The starting design is a nanobody with no confident pose on its target, the YorD domain-containing protein of Bacillus phage SP-beta. All structures and binding effects here are computed estimates, untested by experiment.

Target: MHVLFYDENYKYAGEDDIEINIEEGEKLPPNSTTTPIPSGLYVPKYDPEKDEWIESATKEYIESVTPPDPEPNPTELLKKQNALLSLQIAKLQADVSALKGGGAS

Starting design: QVQLVESGGGSVQAGGSLRLSCAASGNTDILRYVGWFRQGPGKEREGVASISTRFGFTYYTDSVKGRFTISQDNAKNTIYLQMNSLKPEDTAMYFCAGAPFYPPNRNDPGEYLYWGRGTQVTVSS

Computed backbone of the complex, before any changes:
């Protein structure tokens, strides 16, 4: 049977598959439960009166371990920069041509 | 905050072996589970194996049980996947992934937040 352990503060402390015969009067190990941990708990804490696992992590901790939104690829940033520079070069070339033509008149 | 880098991929003949490595860096103490996932051509990404980094409990998808072994070396912050008796159907891009919480389905890629870029494994018949 699959068993989950908790420490002296009821925090999740491990799990194991053990052979135990409850029908013959064998008992679960101390500080253990068969209740599974639900999805998404960062710091699971067992509540023995409700027989459930609850979240005990702070919002600050959860935010600190959540990855940030993806940043733009550095190559894509360089490509955008090159495109902008190319547009500036084209504009400067057009301006220079206009000055030469105006000056020749 | 956590970077995962896979290595050890390559080409082998059917029946051969490869050992993949997933090197973790950054704030690695936040990881609770590390898993290996794979994606074959035209297929969805699927779970292969996972390990609880604090307690060592392991999970395997049925198609790799007895052939693949996941393990960890905490001194090197590295998770290994030893792949033995490789078959052509094991050909895929293999990804290392990490979760800072306890996923209910250890083999579901949607339960993992940190991902490596992958390493290619090709098994020829």
């Amino acid at each position: 049977m699959h068993v989950l352990f908790y420490d002296e503060n009821y925090k999740y402390a491990g799990e194991d598959d053990i052979e135990i015969n409850i029908e013959e009067g064998e008992k679960l190990p101390p500080n253990s439960t068969t209740t599974p941990i639900p999805s998404g708990l960062y710091v699971p804490k067992y509540d023995p009166e409700k027989d459930e696992w609850i979240e005990s992590a702070t919002k600050e901790y959860i935010e600190s371990v959540t990855p940030p939104d993806p940043e733009p690829n550095p190559t894509e940033l360089l490509k955008k920069q090159n495109a902008l520079l190319s547009l500036q070069i084209a504009k400067l070339q057009a301006d220079v041509s206009a000055l030469k033509g105006g000056g020749a008149s | 905050q956590v970077q995962l880098v896979e290595s050890g991929g390559g080409s082998v003949q059917a029946g051969g072996s490869l050992r993949l490595s997933c090197a973790a860096s950054g704030n690695t103490d936040i990881l609770r589970y590390v898993g290996w996932f794979r994606q074959g051509p035209g297929k969805e990404r699927e779970g292969v194996a996972s390990i609880s980094t604090r307690f060592g409990f392991t999970y395997y998808t049925d198609s790799v049980k007895g052939r693949f072994t996941i393990s960890q070396d905490n001194a090197k912050n590295t998770i290994y996947l030893q792949m033995n008796s490789l078959k052509p159907e094991d050909t895929a891009m293999y990804f290392c992934a990490g979760a800072p919480f306890y996923p209910p389905n250890r083999n579901d890629p949607g339960e993992y937040l940190y991902w490596g870029r992958g390493t290619q494994v090709t098994v020829s018949s």

Numbering runs sequentially along each chain, without an antibody scheme. Substitutions are in the binder, whose binding loops are CDR1, CDR2 and CDR3. Each mutant is made from, and compared with, the template: the best design so far.

## Mutant 1

Q: Characterise the predicted binding outcome of p.Tyr102Asn + p.Arg106Gly, at CDR3 positions with no established contacts.

A: Impaired predicted binding. The pose stays uncertain, so contacts offer no explanation.

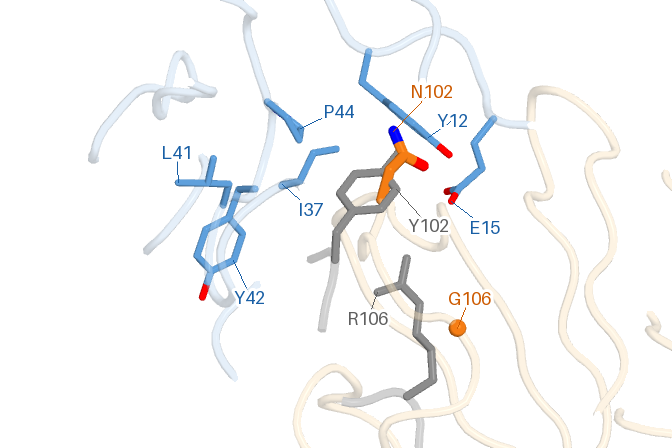
p.Tyr102Asn + p.Arg106Gly near target Tyr12, Glu15 and Ile37, with old side chains gray, new ones orange and target residues blue. Throughout, dashed lines are the polar contacts of just the one model drawn; the description keeps to bonds found in a majority of the models.

## Mutant 2

Q: Is p.Phe55Val (CDR2) + p.Pro104Gln + p.Tyr114Asp (both CDR3), again without known partners, a neutral change?

A: No, it is predicted to be detrimental. Two aromatic rings go, but without a reliable pose the cause is unclear.

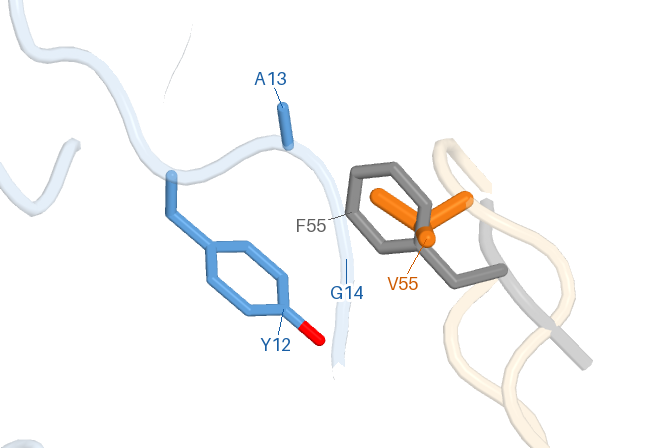
p.Phe55Val beside target Tyr12, Ala13 and Gly14.

## Mutant 3

Q: What does p.Pro100Leu + p.Phe101Leu + p.Pro104Asn, in the still unplaced CDR3, do to the strength of the complex?

A: It weakens the modelled complex, and no pose settles. Losing two prolines may make the loop floppier.

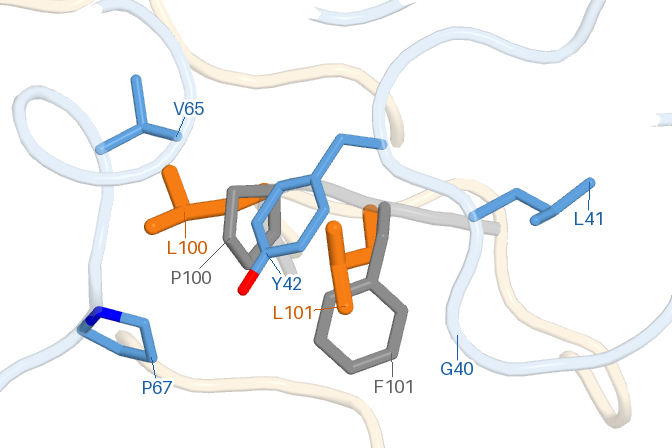
p.Pro100Leu + p.Phe101Leu near target Gly40, Tyr42 and Val65.

## Mutant 4

Q: Would you expect p.Pro104Tyr alone, with no contacts defined there, to loosen the binder's hold?

A: Yes, the predicted hold loosens. The pose remains unresolved, and so does the reason.

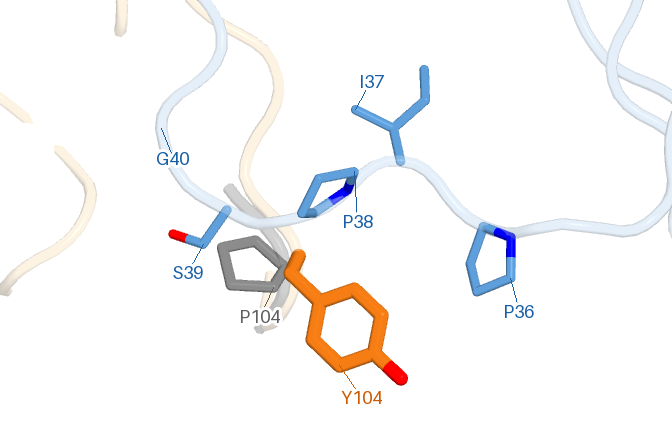
p.Pro104Tyr beside target Pro36 to Gly40.

## Mutant 5

Q: Suppose p.Phe57Gln (CDR2) + p.Pro103Leu (CDR3) is introduced where neither residue has a known partner. What happens to binding?

A: Predicted binding increases, and this becomes the template. A confident pose appears, with Gln57 grazing target Glu15 and Leu103 making no lasting contact. A polar residue near an acid may help, as may a freer CDR3 backbone; the two cannot be separated.

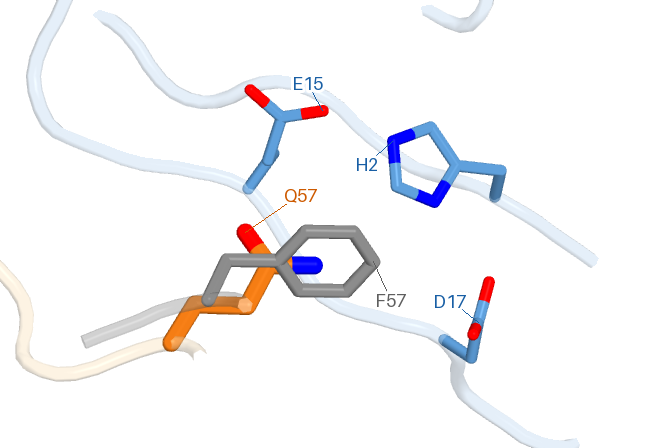
p.Phe57Gln near target His2, Glu15 and Asp17.

## Mutant 6

Q: Leu103 has no steady target partner. If p.Leu103Ile were made, would binding suffer?

A: No, predicted binding holds steady, and the template stays. Ile103 also stays clear of the target, which probably explains the tolerance. Elsewhere, binder Gln1 comes to rest on target Pro67.

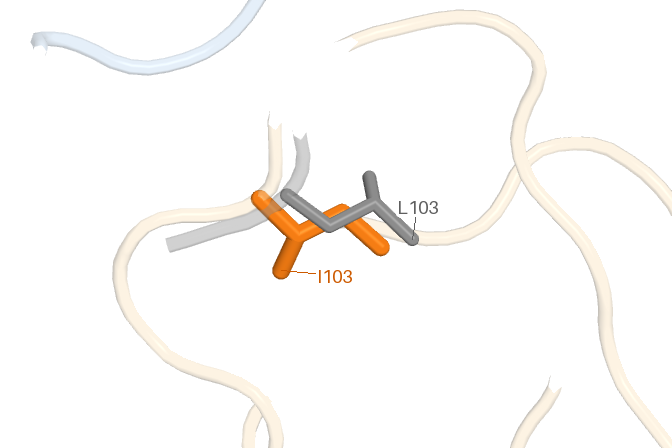
p.Leu103Ile, with no target residue close enough to draw.

## Mutant 7

Q: In CDR3, Tyr102 packs against target Tyr12, Glu15 and Ile37, hydrogen-bonds to Glu15 and pairs backbones with Leu41. Leu113 rests on target Pro67. Characterise the outcome of p.Tyr102Lys + p.Leu113Thr.

A: Severely impaired predicted binding, with no dependable pose. Lysine could complement Glu15 in charge but probably cannot replace the ring's packing. Thr113 may also contribute.

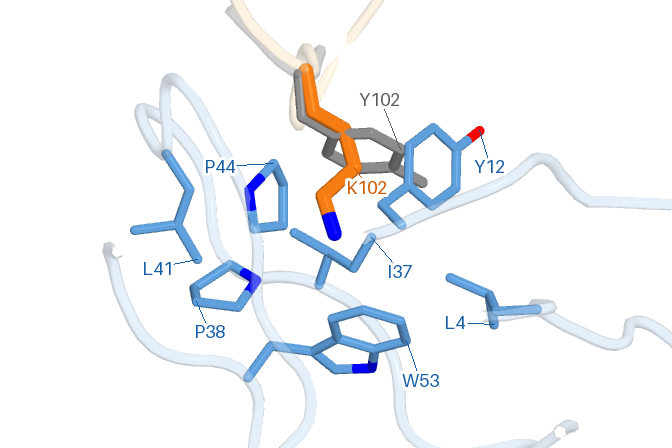
p.Tyr102Lys laid onto the template's pose, near target Tyr12, Ile37 and Leu41.

## Mutant 8

Q: Gln57 only brushes target Glu15. Is p.Gln57Tyr neutral for binding?

A: No, it is predicted to be beneficial and joins the template. Tyr57 packs on target Gly14 and Glu15 and hydrogen-bonds to the Glu15 backbone. It likely suits this strand by combining a broad ring with a polar tip, which the original phenylalanine lacks.

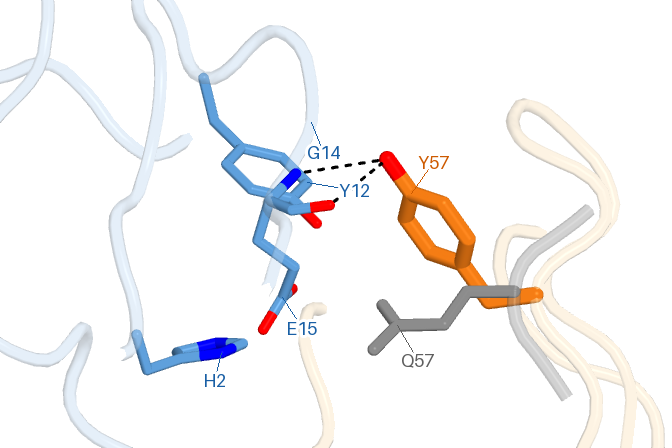
p.Gln57Tyr beside target Gly14 and Glu15.

## Mutant 9

Q: Phe55 in CDR2 covers target Tyr12, Ala13 and Gly14. What does p.Phe55Leu do to the strength of the complex?

A: It weakens it in the prediction. Leu55 keeps Tyr12 and Ala13 but loses Gly14. Small target residues leave a shallow surface that a flat ring probably covers better.

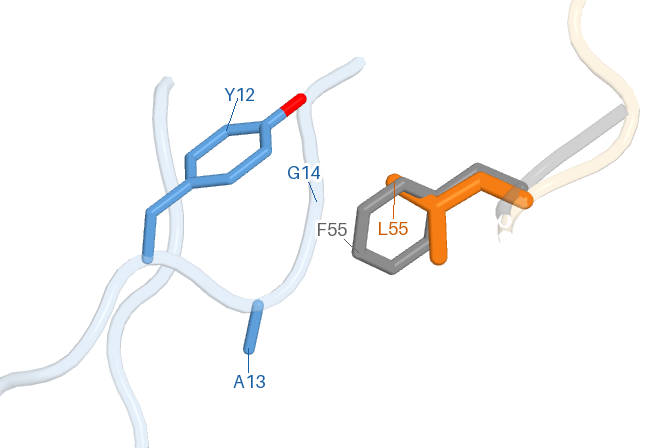
p.Phe55Leu against target Tyr12, Ala13 and Gly14.

## Mutant 10

Q: Asn107 in CDR3 makes no lasting target contact. Would you expect p.Asn107Asp to loosen the hold?

A: No, the computed hold is about the same, and the template stays. Asp107 finds no partner either, so its charge apparently matters little.

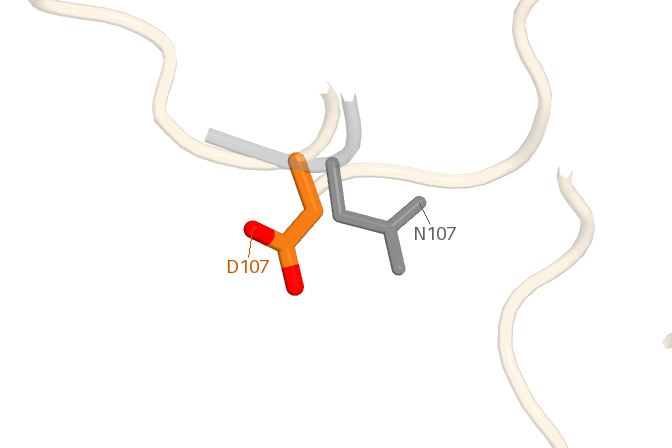
p.Asn107Asp, with no target residue within drawing range.

## Mutant 11

Q: Tyr33 in CDR1 grazes target Tyr12, while Phe55 and Tyr57 together cover target Tyr12 to Glu15. What happens to binding with p.Tyr33Phe + p.Phe55Asp + p.Tyr57His?

A: Predicted binding decreases sharply, and the pose becomes uncertain. Asp55 trades a packing ring for negative charge near an acidic strand, a plausible cause, though all three substitutions could contribute.

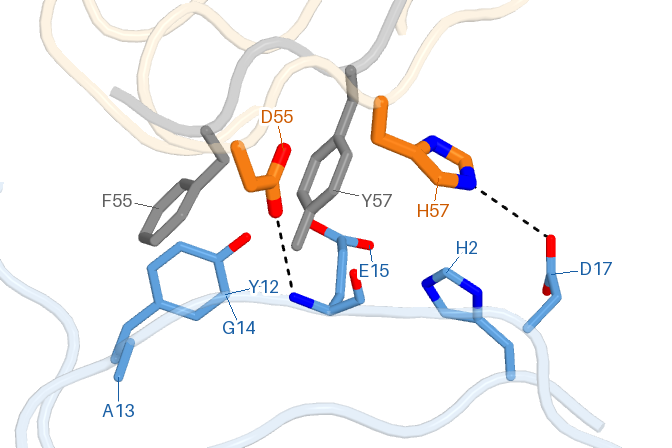
p.Phe55Asp + p.Tyr57His near target Tyr12 to Glu15.

## Mutant 12

Q: In CDR3, Leu103 has no steady partner, Pro104 packs on target Ser39, and Tyr114 rests on target Pro67 and hydrogen-bonds to the Val65 backbone. If p.Leu103Ile + p.Pro104Tyr + p.Tyr114Lys were made, would binding suffer?

A: No, predicted binding improves greatly, giving a new template with a shifted pose. Tyr104 packs on target Pro36 and makes a backbone hydrogen bond to Ser39. Ile103 skims Ser39, and Lys114 has no steady contact. Binder Arg32 gains a hydrogen bond to target Tyr61. Binder Tyr57 now packs on target His2 and exchanges its Glu15 backbone bond for one to Asp17.

Aromatic rings pack well on proline, so Tyr104 may help. Yet p.Pro104Tyr alone fared worse on the starting design, and p.Leu103Ile alone changed little. Context evidently matters, and no single substitution can be credited.

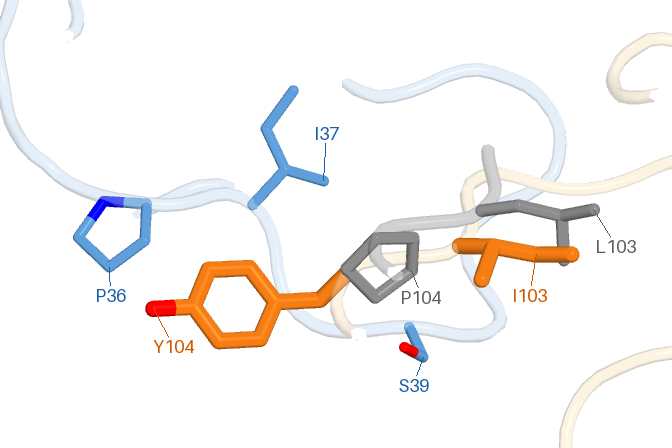
p.Leu103Ile + p.Pro104Tyr beside target Pro36, Ile37 and Ser39.

## Mutant 13

Q: Pro100 packs on target Tyr42 and Val65. Tyr102 retains its contacts and now pairs backbones with target Gly40 too. Characterise the outcome of p.Pro100Met + p.Tyr102Glu.

A: Greatly impaired predicted binding, without a trustworthy pose. Glu102 may repel target Glu15, while Met100 gives up proline's rigidity.

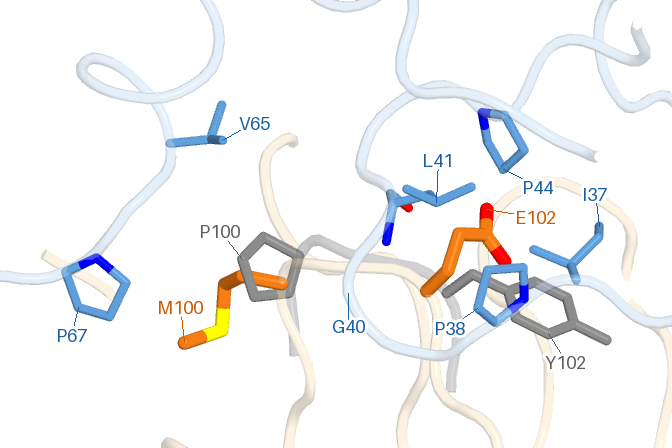
p.Pro100Met + p.Tyr102Glu laid onto the template's pose, near target Ile37, Leu41 and Val65.

## Mutant 14

Q: Tyr33 lightly touches target Tyr12 and Glu15, and Arg106 in CDR3 forms a salt bridge with Glu15. Is p.Tyr33Ile + p.Arg106Lys a neutral change?

A: No, it is predicted to be beneficial, and both substitutions carry forward. Lys106 preserves the salt bridge, while Ile33 has no steady contact. Less crowding around Glu15 might help, but the contacts do not explain the gain.

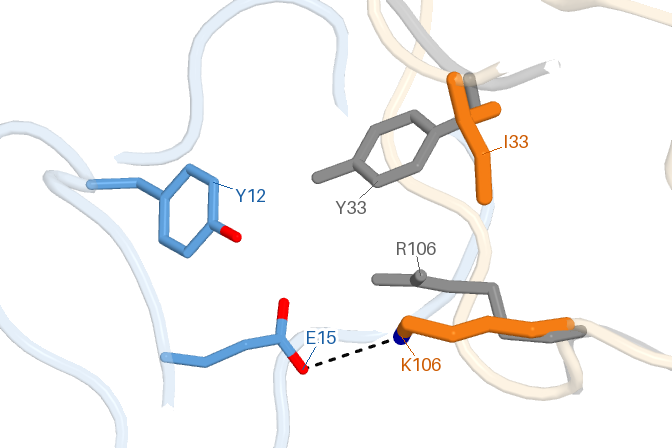
p.Tyr33Ile + p.Arg106Lys near target Tyr12 and Glu15.

## Mutant 15

Q: Phe101 lies against target Gly40 and Tyr42, and Leu113 now lacks a steady partner. What does p.Phe101Leu + p.Leu113Val do to the complex?

A: It weakens the predicted binding. Leu101 keeps both partners, Val113 finds none, and binder Tyr104 adds packing on target Ser39. The contacts give no clear reason, though leucine may fit Tyr42 less well than a ring does.

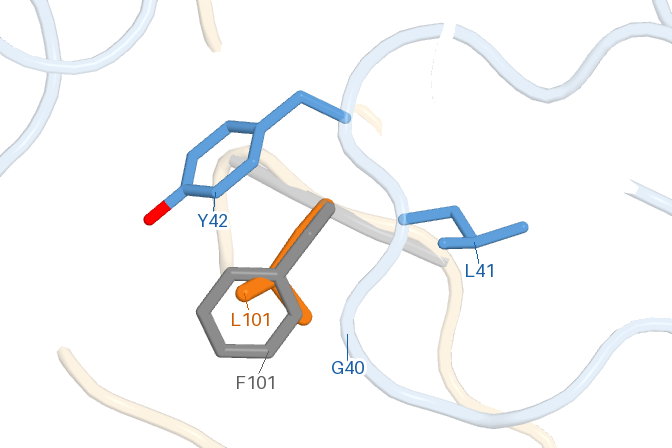
p.Phe101Leu beside target Gly40, Leu41 and Tyr42.

## Mutant 16

Q: Asn105 in CDR3 just brushes target Ser39. Would you expect p.Asn105Pro to loosen the hold?

A: Yes, the modelled hold loosens greatly. The pose shifts, Pro105 has no lasting contact, and binder Lys106 loses its salt bridge to target Glu15. Proline restricts the backbone and may force its neighbour out of position.

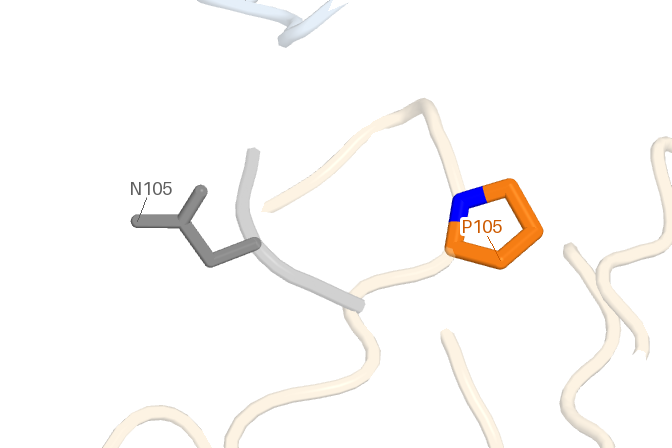
p.Asn105Pro, with the template laid onto the mutant's pose and no target residue close enough to draw.

## Mutant 17

Q: Arg32 in CDR1 hydrogen-bonds to target Tyr61, Phe55 covers target Tyr12 to Gly14, and Tyr102 engages target Glu15 among others. What happens to binding with p.Arg32Asn + p.Phe55Tyr + p.Tyr102Val?

A: Predicted binding decreases steeply. Asn32 loses Tyr61 and merely grazes target Tyr42. Tyr55 keeps the packing and adds a hydrogen bond to the Tyr12 backbone. Val102 retains its backbone pairing and packs on target Tyr12, Ile37 and Pro44, but loses Glu15. The lost polar contacts probably outweigh the additions.

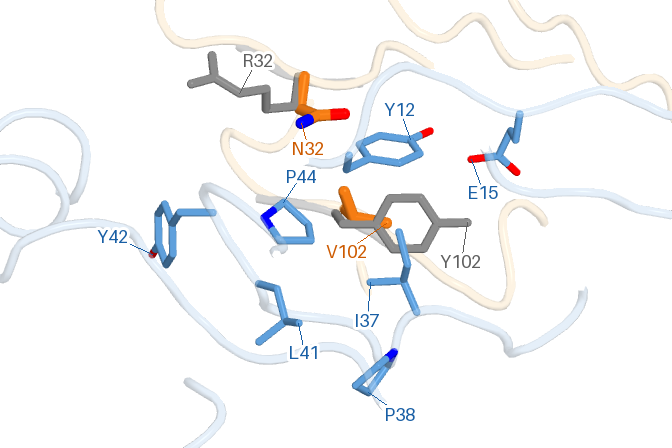
p.Arg32Asn + p.Tyr102Val near target Tyr12, Glu15, Ile37 and Tyr42.

## Mutant 18

Q: Phe101 packs on target Gly40 and Tyr42, Tyr102 on target Tyr12, Glu15 and Ile37, and Asn105 skims target Ser39. If p.Phe101Leu + p.Tyr102Met + p.Asn105Asp were made, would binding suffer?

A: Yes, predicted binding suffers badly, and no reliable pose remains. Methionine offers hydrophobic bulk but no hydroxyl for Glu15, a possible cause alongside the other substitutions.

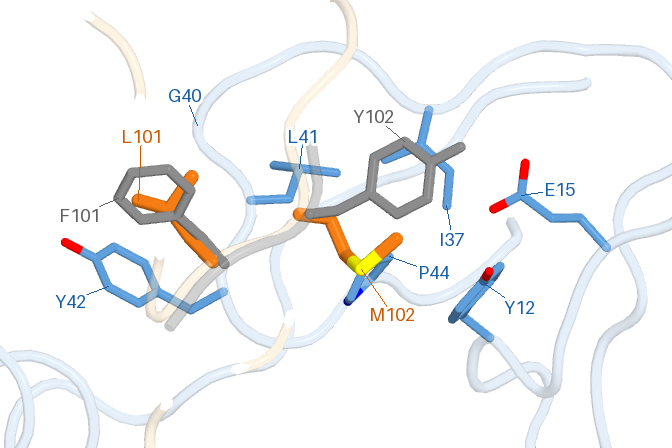
p.Phe101Leu + p.Tyr102Met near target Tyr12, Glu15, Ile37 and Tyr42.

## Mutant 19

Q: In CDR2, Thr53 has no steady partner, Phe55 covers target Tyr12 to Gly14, and Tyr57 packs on target His2 and Glu15 to Asp17, hydrogen-bonding to Asp17. Characterise the outcome of p.Thr53Arg + p.Phe55Tyr + p.Tyr57Gly.

A: Impaired predicted binding. Tyr55 again keeps its packing and bonds to the Tyr12 backbone, but neither Arg53 nor Gly57 holds a contact. Losing the Tyr57 side chain is the likeliest cause.

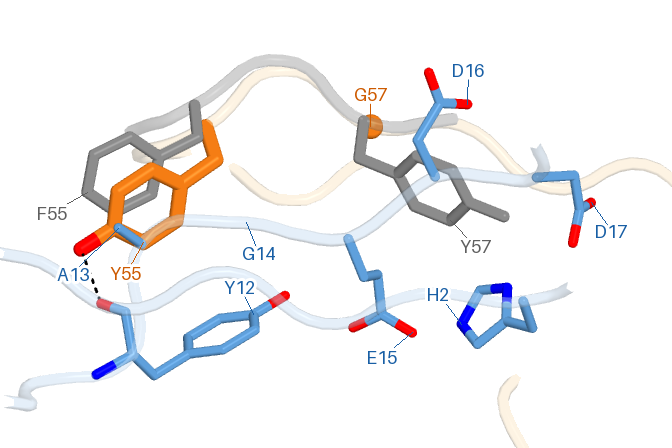
p.Phe55Tyr + p.Tyr57Gly along target Tyr12 to Asp17.

## The final design

The best design is mutant 14, carrying p.Tyr33Ile + p.Phe57Tyr + p.Pro103Ile + p.Pro104Tyr + p.Arg106Lys + p.Tyr114Lys. It has a confident modelled interface and far better predicted binding than the start.

Final design: QVQLVESGGGSVQAGGSLRLSCAASGNTDILRIVGWFRQGPGKEREGVASISTRFGYTYYTDSVKGRFTISQDNAKNTIYLQMNSLKPEDTAMYFCAGAPFYIYNKNDPGEYLKWGRGTQVTVSS

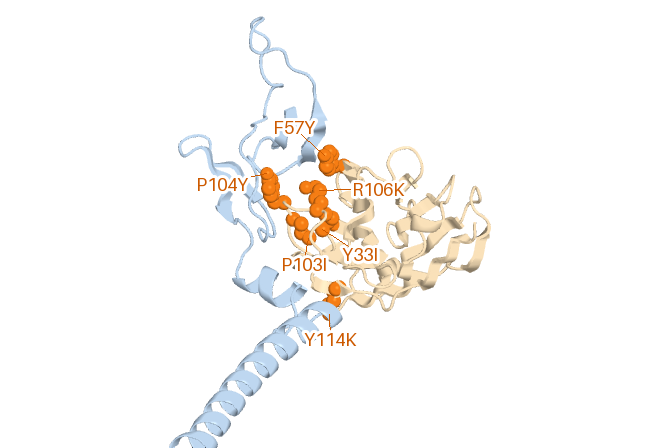
The final complex, with the target pale blue, the binder pale orange and side chains differing from the start as orange spheres.

## What this target wants

The predictions favor aromatic rings along the target's Tyr12 to Asp17 stretch. Binder Phe55 covers the shallow part, and Tyr57 supplies packing and a hydrogen bond at the acidic end. Binder Tyr102 links that stretch to the target's Pro36 to Tyr42 loop. Every mutant replacing it fares worse, although each also carries other substitutions.

Around that target loop, the models favor binder Pro100 and Phe101 against Tyr42, Tyr104 against Pro36 in this pose, and Glu111 hydrogen-bonded to Ser39. A positive charge at binder position 106 meets target Glu15, and binder Arg32 reaches target Tyr61. Binder Ile30 and Gln1 add packing on target Val65 and Pro67.

Conservative changes at binder positions 103 and 107 appear tolerated. The predictions argue against removing the rings at 55, 57 and 102, placing proline at 105 and, less certainly, putting acidic side chains at 55 or 102.